A nanobody against a Lactobacillaceae ribosomal L7Ae/L30e/S12e/Gadd45 family protein

The nanobody covers one face of a target helix, the loops on either side, and a patch near the C-terminus. The structures are computed rather than measured, as is every judgment of whether a mutation raises, lowers or preserves binding. Each chain is numbered sequentially, without an antibody numbering scheme.

Target: MNNQKYLNLIGIAKRAGKVVTGEAIILNAIRKHHVALLIIASDTGQATTKKFIDKAGSYNVTYHHLITRQQLSDAIGAPRTMIGITDRGFAKKLTEIKNN

Starting nanobody: QVQLVESGGGSVQAGGSLRLSCAASGQTSSIEAMGWFRQAPGKEREGVAALLIKHGITYYADSVKGRFTVSLDNAKNTVYLQMNSLKPEDTALYYCAAVTSIGGYPLRPEAYDYWGQGTQVTVSA

Here is the predicted structure of the unmutated complex.
Amino acid sequence: MNNQKYLNLIGIAKRAGKVVTGEAIILNAIRKHHVALLIIASDTGQATTKKFIDKAGSYNVTYHHLITRQQLSDAIGAPRTMIGITDRGFAKKLTEIKNN
Amino acid sequence: QVQLVESGGGSVQAGGSLRLSCAASGQTSSIEAMGWFRQAPGKEREGVAALLIKHGITYYADSVKGRFTVSLDNAKNTVYLQMNSLKPEDTALYYCAAVTSIGGYPLRPEAYDYWGQGTQVTVSA
């Protein structure tokens, strides 16, 4: 996986208004089927990670669990442990980069 | 490429125990998750237990929770399923599965790319 390409695309998605942040907001967006991809920082605590993977599973939302909190925060421009990608195009491209 | 070989299946009386092993070989350092699945005759393959390797997060089907334990020996690239208090309903062909890029729910078969050939578990009443 090309980490820099992945992080750059997250930044683009953020500037395009296609990112939701905040745990409660992300959970609500998942329930409303507004999240195409859930990104969870790889160094997030086990309980929080499991909670969000379980919720994503219940709503058949794909997740990534690869980049650190520091990497994610730098890409977003604010401290973040997780984000929801709301655009299917960005979600597909991010998954393609991950699988490369 | 990842290859998976299950072992440890067999026949046991209800209430007994078995320990399944799944040895991974090939590019094992890239594996993100491993899981155990089972398929009884005429039924679909269902998730039993799974482990997210990097984080140690485990998943169990409700039907086996408290009776089965999944664990990993990183040095041997081997995942285990300790099955206690076995019931006739646990009779099935048990498969080990692995994936290098997990993105689906860990107890769903669709989340996994690599599969073993399976090991039979038969629990008599």

The nanobody's CDR2 loop lies against target Ser42, His65 and the helix from Gln46 to Asp54. Its CDR3 loop meets the same helix and reaches target Asn60, Tyr63, Lys98 and Asn99. Each design is made from the best so far, called the working design.

1. When introduced into this binder, the CDR2 mutation His55 to Glu is predicted to improve binding. Glu55 gives up histidine's contacts with target Ser42 but keeps the hydrogen bonds to target Gln46 and His65, and binder Gly104 loses a bond to target Tyr63. A carboxylate may be the better partner for His65. This becomes the working design.

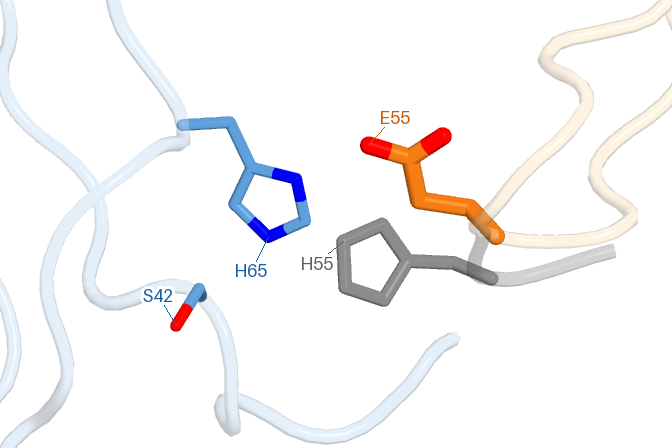
His55 to Glu beside target Ser42 and His65, with the old side chain gray, the new one orange and target residues blue. Each close-up shows one of several predicted models, with close polar atoms joined by dashes; the discussion ignores those that don't recur across predictions.

2. The binder is modified in CDR3 by Gly104 to Phe, and its predicted affinity falls sharply. Glycine only grazes target Tyr63, and the variant cannot be placed reliably on the target. A large, rigid ring may not fit here. The mutation is dropped.

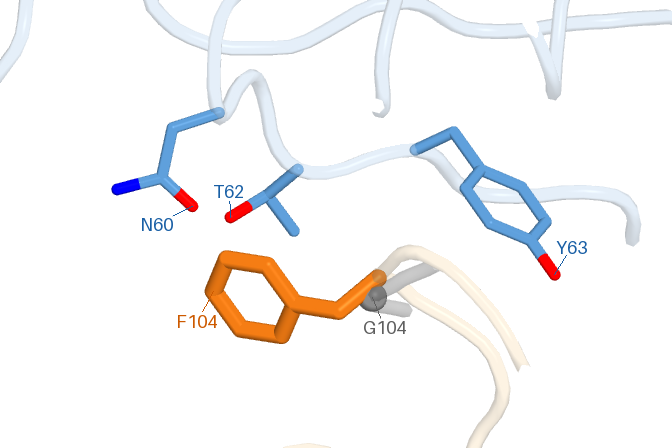
Gly104 to Phe, overlaid on the earlier pose, near target Asn60, Thr62 and Tyr63.

3. Consider Lys54 to Ala in CDR2. Relative to the working design, predicted affinity is lowered. Lysine brushes target Ser42, while alanine makes no lasting contact. So small a loss does not readily explain the result. Lys54 stays.

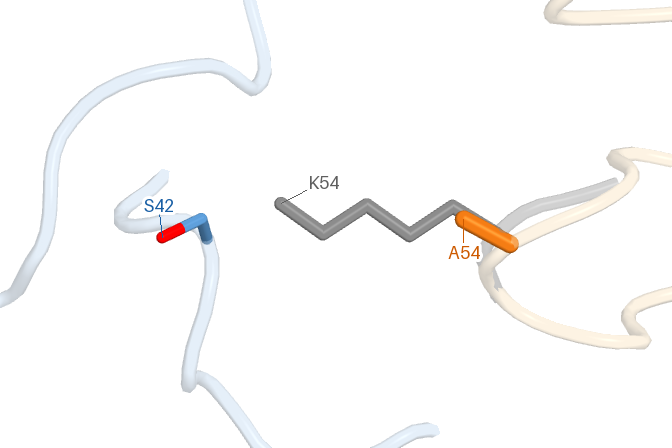
Lys54 to Ala near target Ser42.

4. Compared with the working design, the CDR3 variant Tyr105 to Lys is predicted to bind more weakly. Tyrosine rests on target Gly57, whereas lysine forms a backbone hydrogen bond there and leans on target Ser58. The binder shifts, gaining contacts elsewhere but losing the packing of its Ile57 on target Gln46 and Thr49. A flat ring probably suits the helix surface that glycine leaves exposed, and Tyr105 is retained.

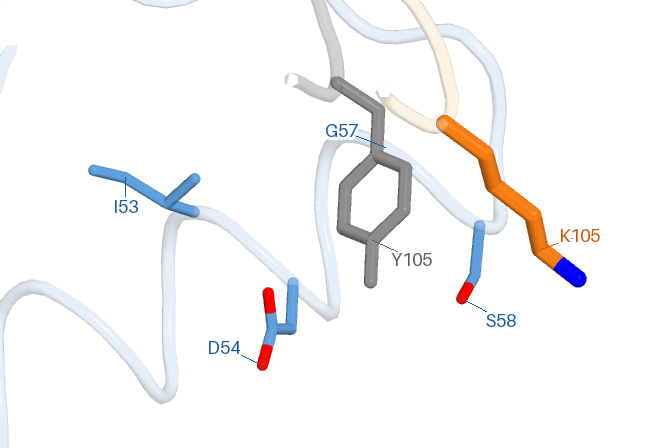
Tyr105 to Lys with target Ile53, Asp54, Gly57 and Ser58.

5. With Leu52 to Phe, Thr58 to Ile and Ser101 to Trp, affinity is expected to sink far below that of the working design. No dependable binding orientation emerges. Leu52 and Thr58 contact the target only lightly, while Ser101 hydrogen-bonds to target Lys98 and Asn99. Added bulk could be responsible, but no single mutation can be blamed. All are discarded.

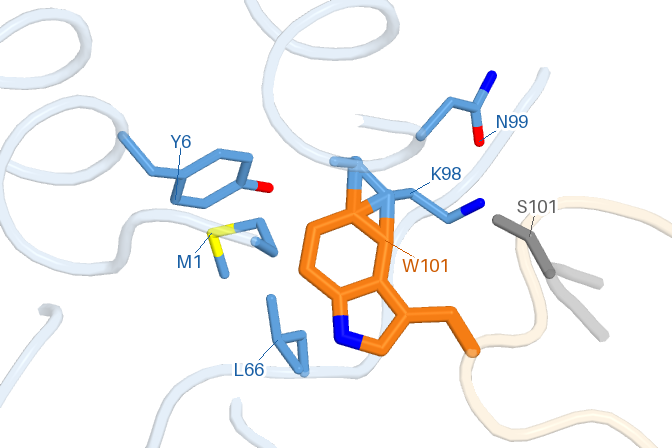
Ser101 to Trp with target Leu66, Lys98 and Asn99.

6. Introducing Gly103 to Ile in CDR3 is predicted to impair binding severely. Glycine pairs backbone to backbone with target Tyr63, but isoleucine loses that hydrogen bond and just skims target Asn60 and Thr62. Despite new contacts elsewhere, binder Ser101 and Ile102 lose bonds to target Asn99 and Lys98, suggesting a displaced loop. The working design stands.

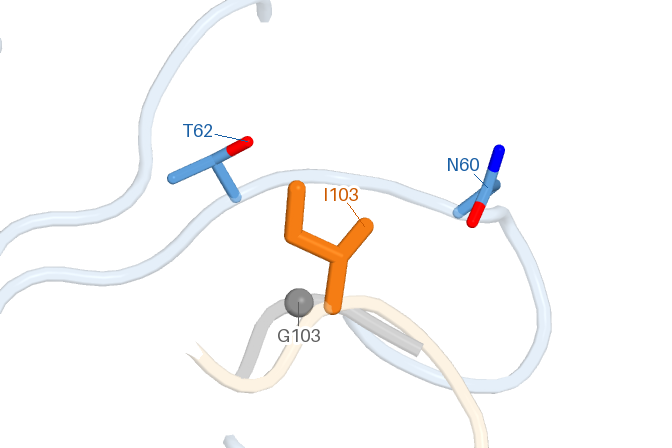
Gly103 to Ile near target Asn60 and Thr62, with the old binder overlaid on the new pose.

7. CDR2 is modified by Gly56 to Lys, and predicted affinity rises. Both residues lie in marginal contact with target Gln46, so the contacts do not account for the gain. Lys56 joins the working design.

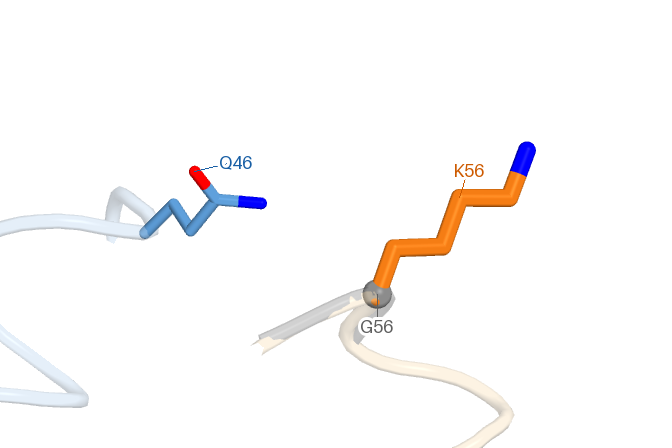
Gly56 to Lys beside target Gln46.

8. Consider Thr58 to Val, Ser101 to Asp and Gly103 to Ala together. Predicted affinity is greatly lowered. Asp101 forms a salt bridge with target Lys98, but Val58 loses a faint contact with target Lys50, and Ala103 trades the Tyr63 backbone bond for packing on target Thr62. Binder Tyr105 also leaves target Gly57. The lost backbone bond is a plausible cause, though the effects cannot be separated. None is kept.

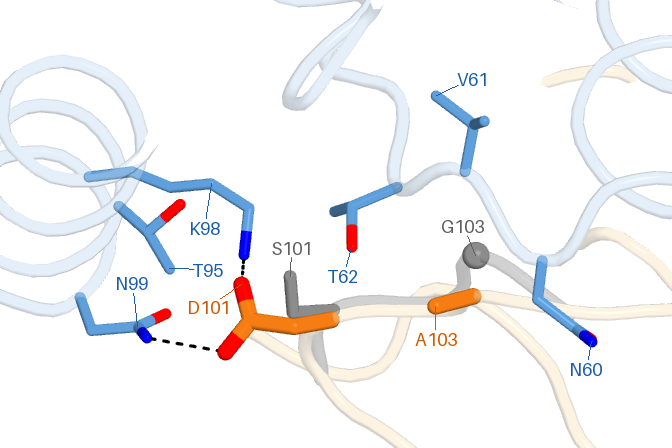
Ser101 to Asp and Gly103 to Ala near target Thr62, Lys98 and Asn99, with the old binder overlaid on the new pose.

9. The variant with Ile57 to Glu, Tyr59 to Glu and Ile102 to Pro is predicted to bind far more weakly than the working design. Its position on the target is uncertain. Ile57 and Tyr59 normally pack on the target helix, where charged replacements may fare poorly, and proline could distort the backbone through which Ile102 bonds to target Lys98. Any of these could contribute, and all are dropped.

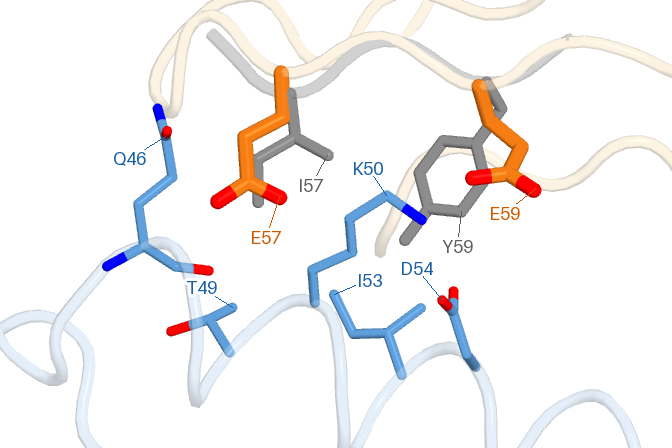
Ile57 to Glu and Tyr59 to Glu, overlaid on the earlier pose, against target Gln46, Thr49, Lys50, Ile53 and Asp54.

10. With Gly103 to Thr, affinity is expected to drop well below that of the working design. Threonine packs on target Asn60 and hydrogen-bonds to target Thr62, but the Tyr63 backbone pairing disappears. The binder shifts, and its Tyr105 and Arg108 both release target Gly57. The new contacts apparently fail to compensate, so the working design is unchanged.

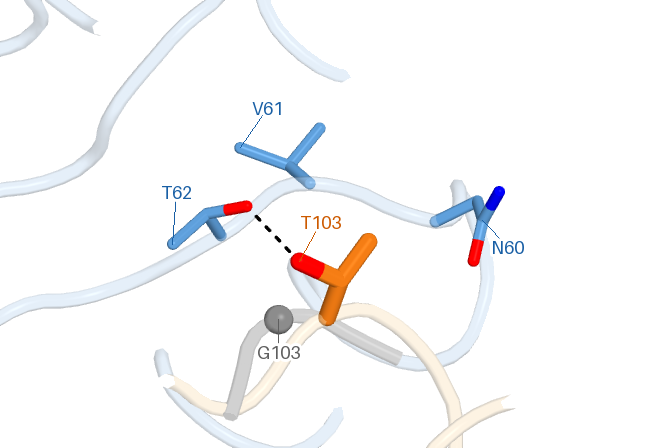
Gly103 to Thr near target Asn60, Val61 and Thr62, with the old binder overlaid on the new pose.

11. When introduced into this binder, Gly104 to Leu is predicted to improve binding. Leucine adds only a glancing contact with target Thr62 to the one with Tyr63. Replacing glycine may steady the loop, with a side chain easier to accommodate than phenylalanine. Leu104 is carried forward.

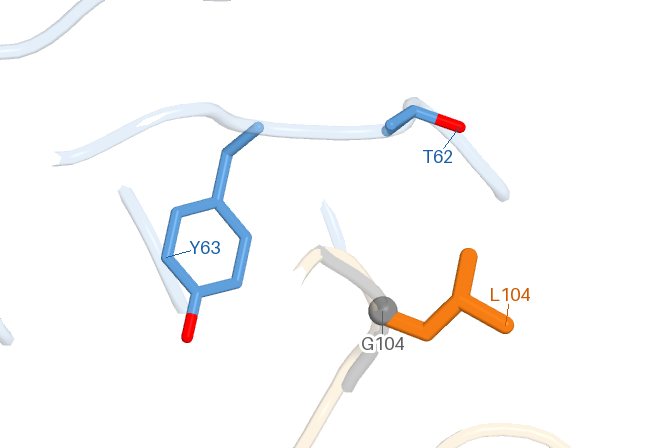
Gly104 to Leu beside target Thr62 and Tyr63.

12. The binder is modified by Glu32 to Asp, Leu52 to Ile and Gly103 to Thr, and its predicted affinity rises. In CDR1, Asp32 hydrogen-bonds to target His65, where glutamate merely grazed target Leu66. Ile52 remains peripheral. This time Thr103 preserves the backbone pairing with target Tyr63 and packs on it, while binder Ile102 gains packing there and Leu104 a backbone bond. Binder Lys54, Glu55 and Ser101 lose some contacts. Threonine's different behavior from design 10 may reflect Leu104 or the accompanying mutations, so none takes sole credit. All three enter the working design.

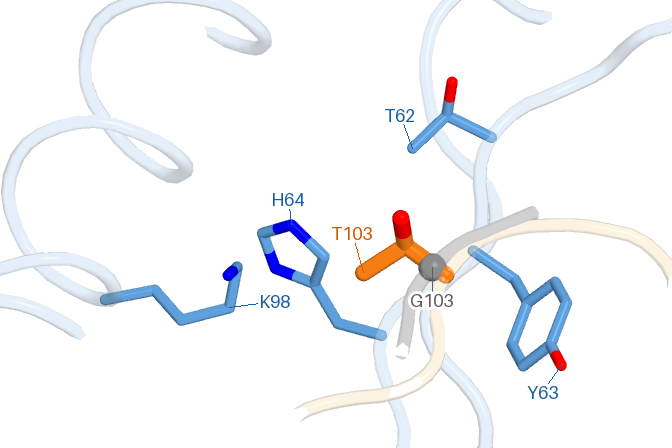
Gly103 to Thr with target Thr62, Tyr63, His64 and Lys98.

13. Consider Leu104 to Ala. Predicted affinity is neither appreciably raised nor lowered. Both residues hydrogen-bond to target Tyr63 through their backbone, which suggests that leucine's extra carbons contribute little. The working design keeps Leu104.

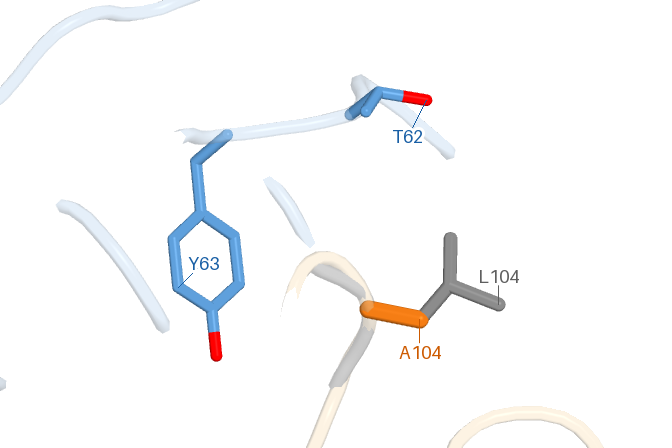
Leu104 to Ala beside target Thr62 and Tyr63.

14. Against the working design, the Thr103 to Phe variant is predicted to bind much more weakly. Threonine sits close against target Tyr63, while the variant finds no convincing placement. The ring probably crowds the backbone pairing, and Thr103 stays.

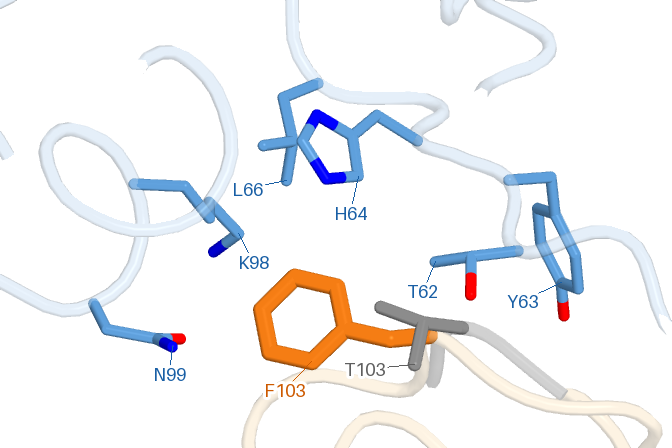
Thr103 to Phe among target Thr62, Tyr63, His64 and Lys98.

15. With Tyr59 to Phe in CDR2, affinity is expected to stay about level. Removing the hydroxyl costs the hydrogen bond to target Asp54, but the ring still packs on target Lys50 and now also on Ile53. The hydroxyl thus seems dispensable when other contacts adjust. Tyr59 is retained.

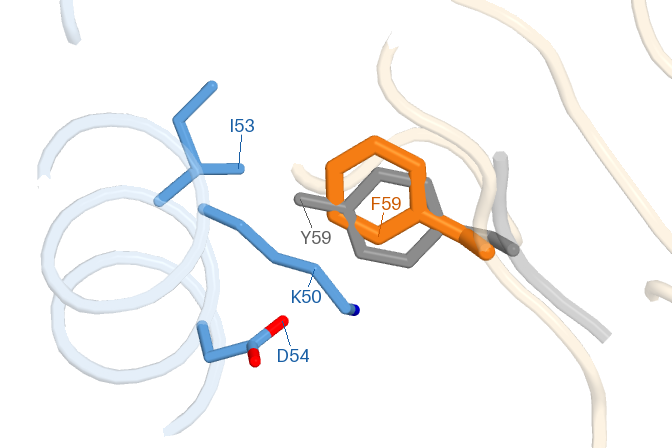
Tyr59 to Phe against target Lys50, Ile53 and Asp54.

16. Introducing Ile57 to Gln is predicted to impair binding severely. Isoleucine packs on target Gln46, Thr49 and Lys50, whereas the variant has no well-defined pose. These polar target residues also expose carbon atoms, which probably favor a hydrophobic partner. The mutation is discarded.

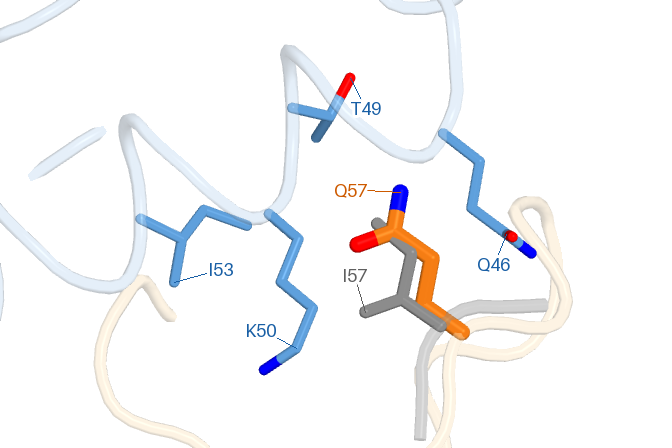
Ile57 to Gln, overlaid on the earlier pose, against target Gln46, Thr49, Lys50 and Ile53.

The best overall is design 12, which carries Asp32, Ile52, Glu55, Lys56, Thr103 and Leu104 and is predicted to bind far better than the starting nanobody.

Final nanobody: QVQLVESGGGSVQAGGSLRLSCAASGQTSSIDAMGWFRQAPGKEREGVAALIIKEKITYYADSVKGRFTVSLDNAKNTVYLQMNSLKPEDTALYYCAAVTSITLYPLRPEAYDYWGQGTQVTVSA

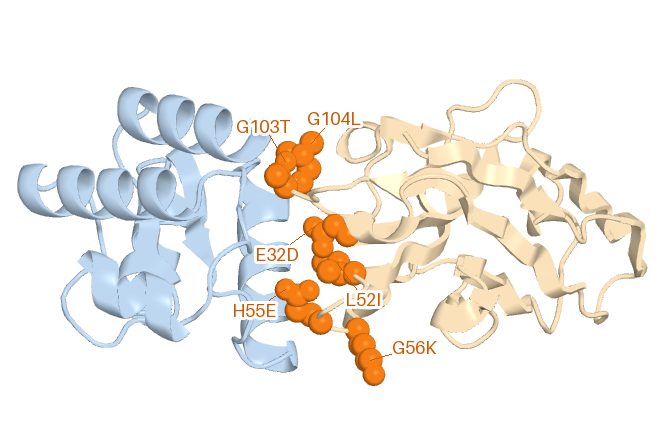
The final complex, with the target pale blue, the binder pale orange and side chains that differ from the start as orange spheres.

Along the target helix, the predictions favor hydrophobic packing: isoleucine at binder position 57, either aromatic ring tested at 59, and tyrosine at 105, supported by Pro106 on target Ile53 and Arg108 bonding to target Gly57 and Asn60. Near target His65 they favor Glu55, accompanied in the best design by Asp32. They also prefer lysine at binder positions 54 and 56, for less clear reasons.

At target Tyr63, the predictions favor backbone pairing with CDR3. Binder position 103 accepts glycine, or threonine in surroundings that preserve the pairing, and 104 accepts leucine or alanine. They disfavor phenylalanine at 103 or 104, polar replacements for binder Ile57, and new contacts gained at the expense of the Tyr63 pairing or the helix packing.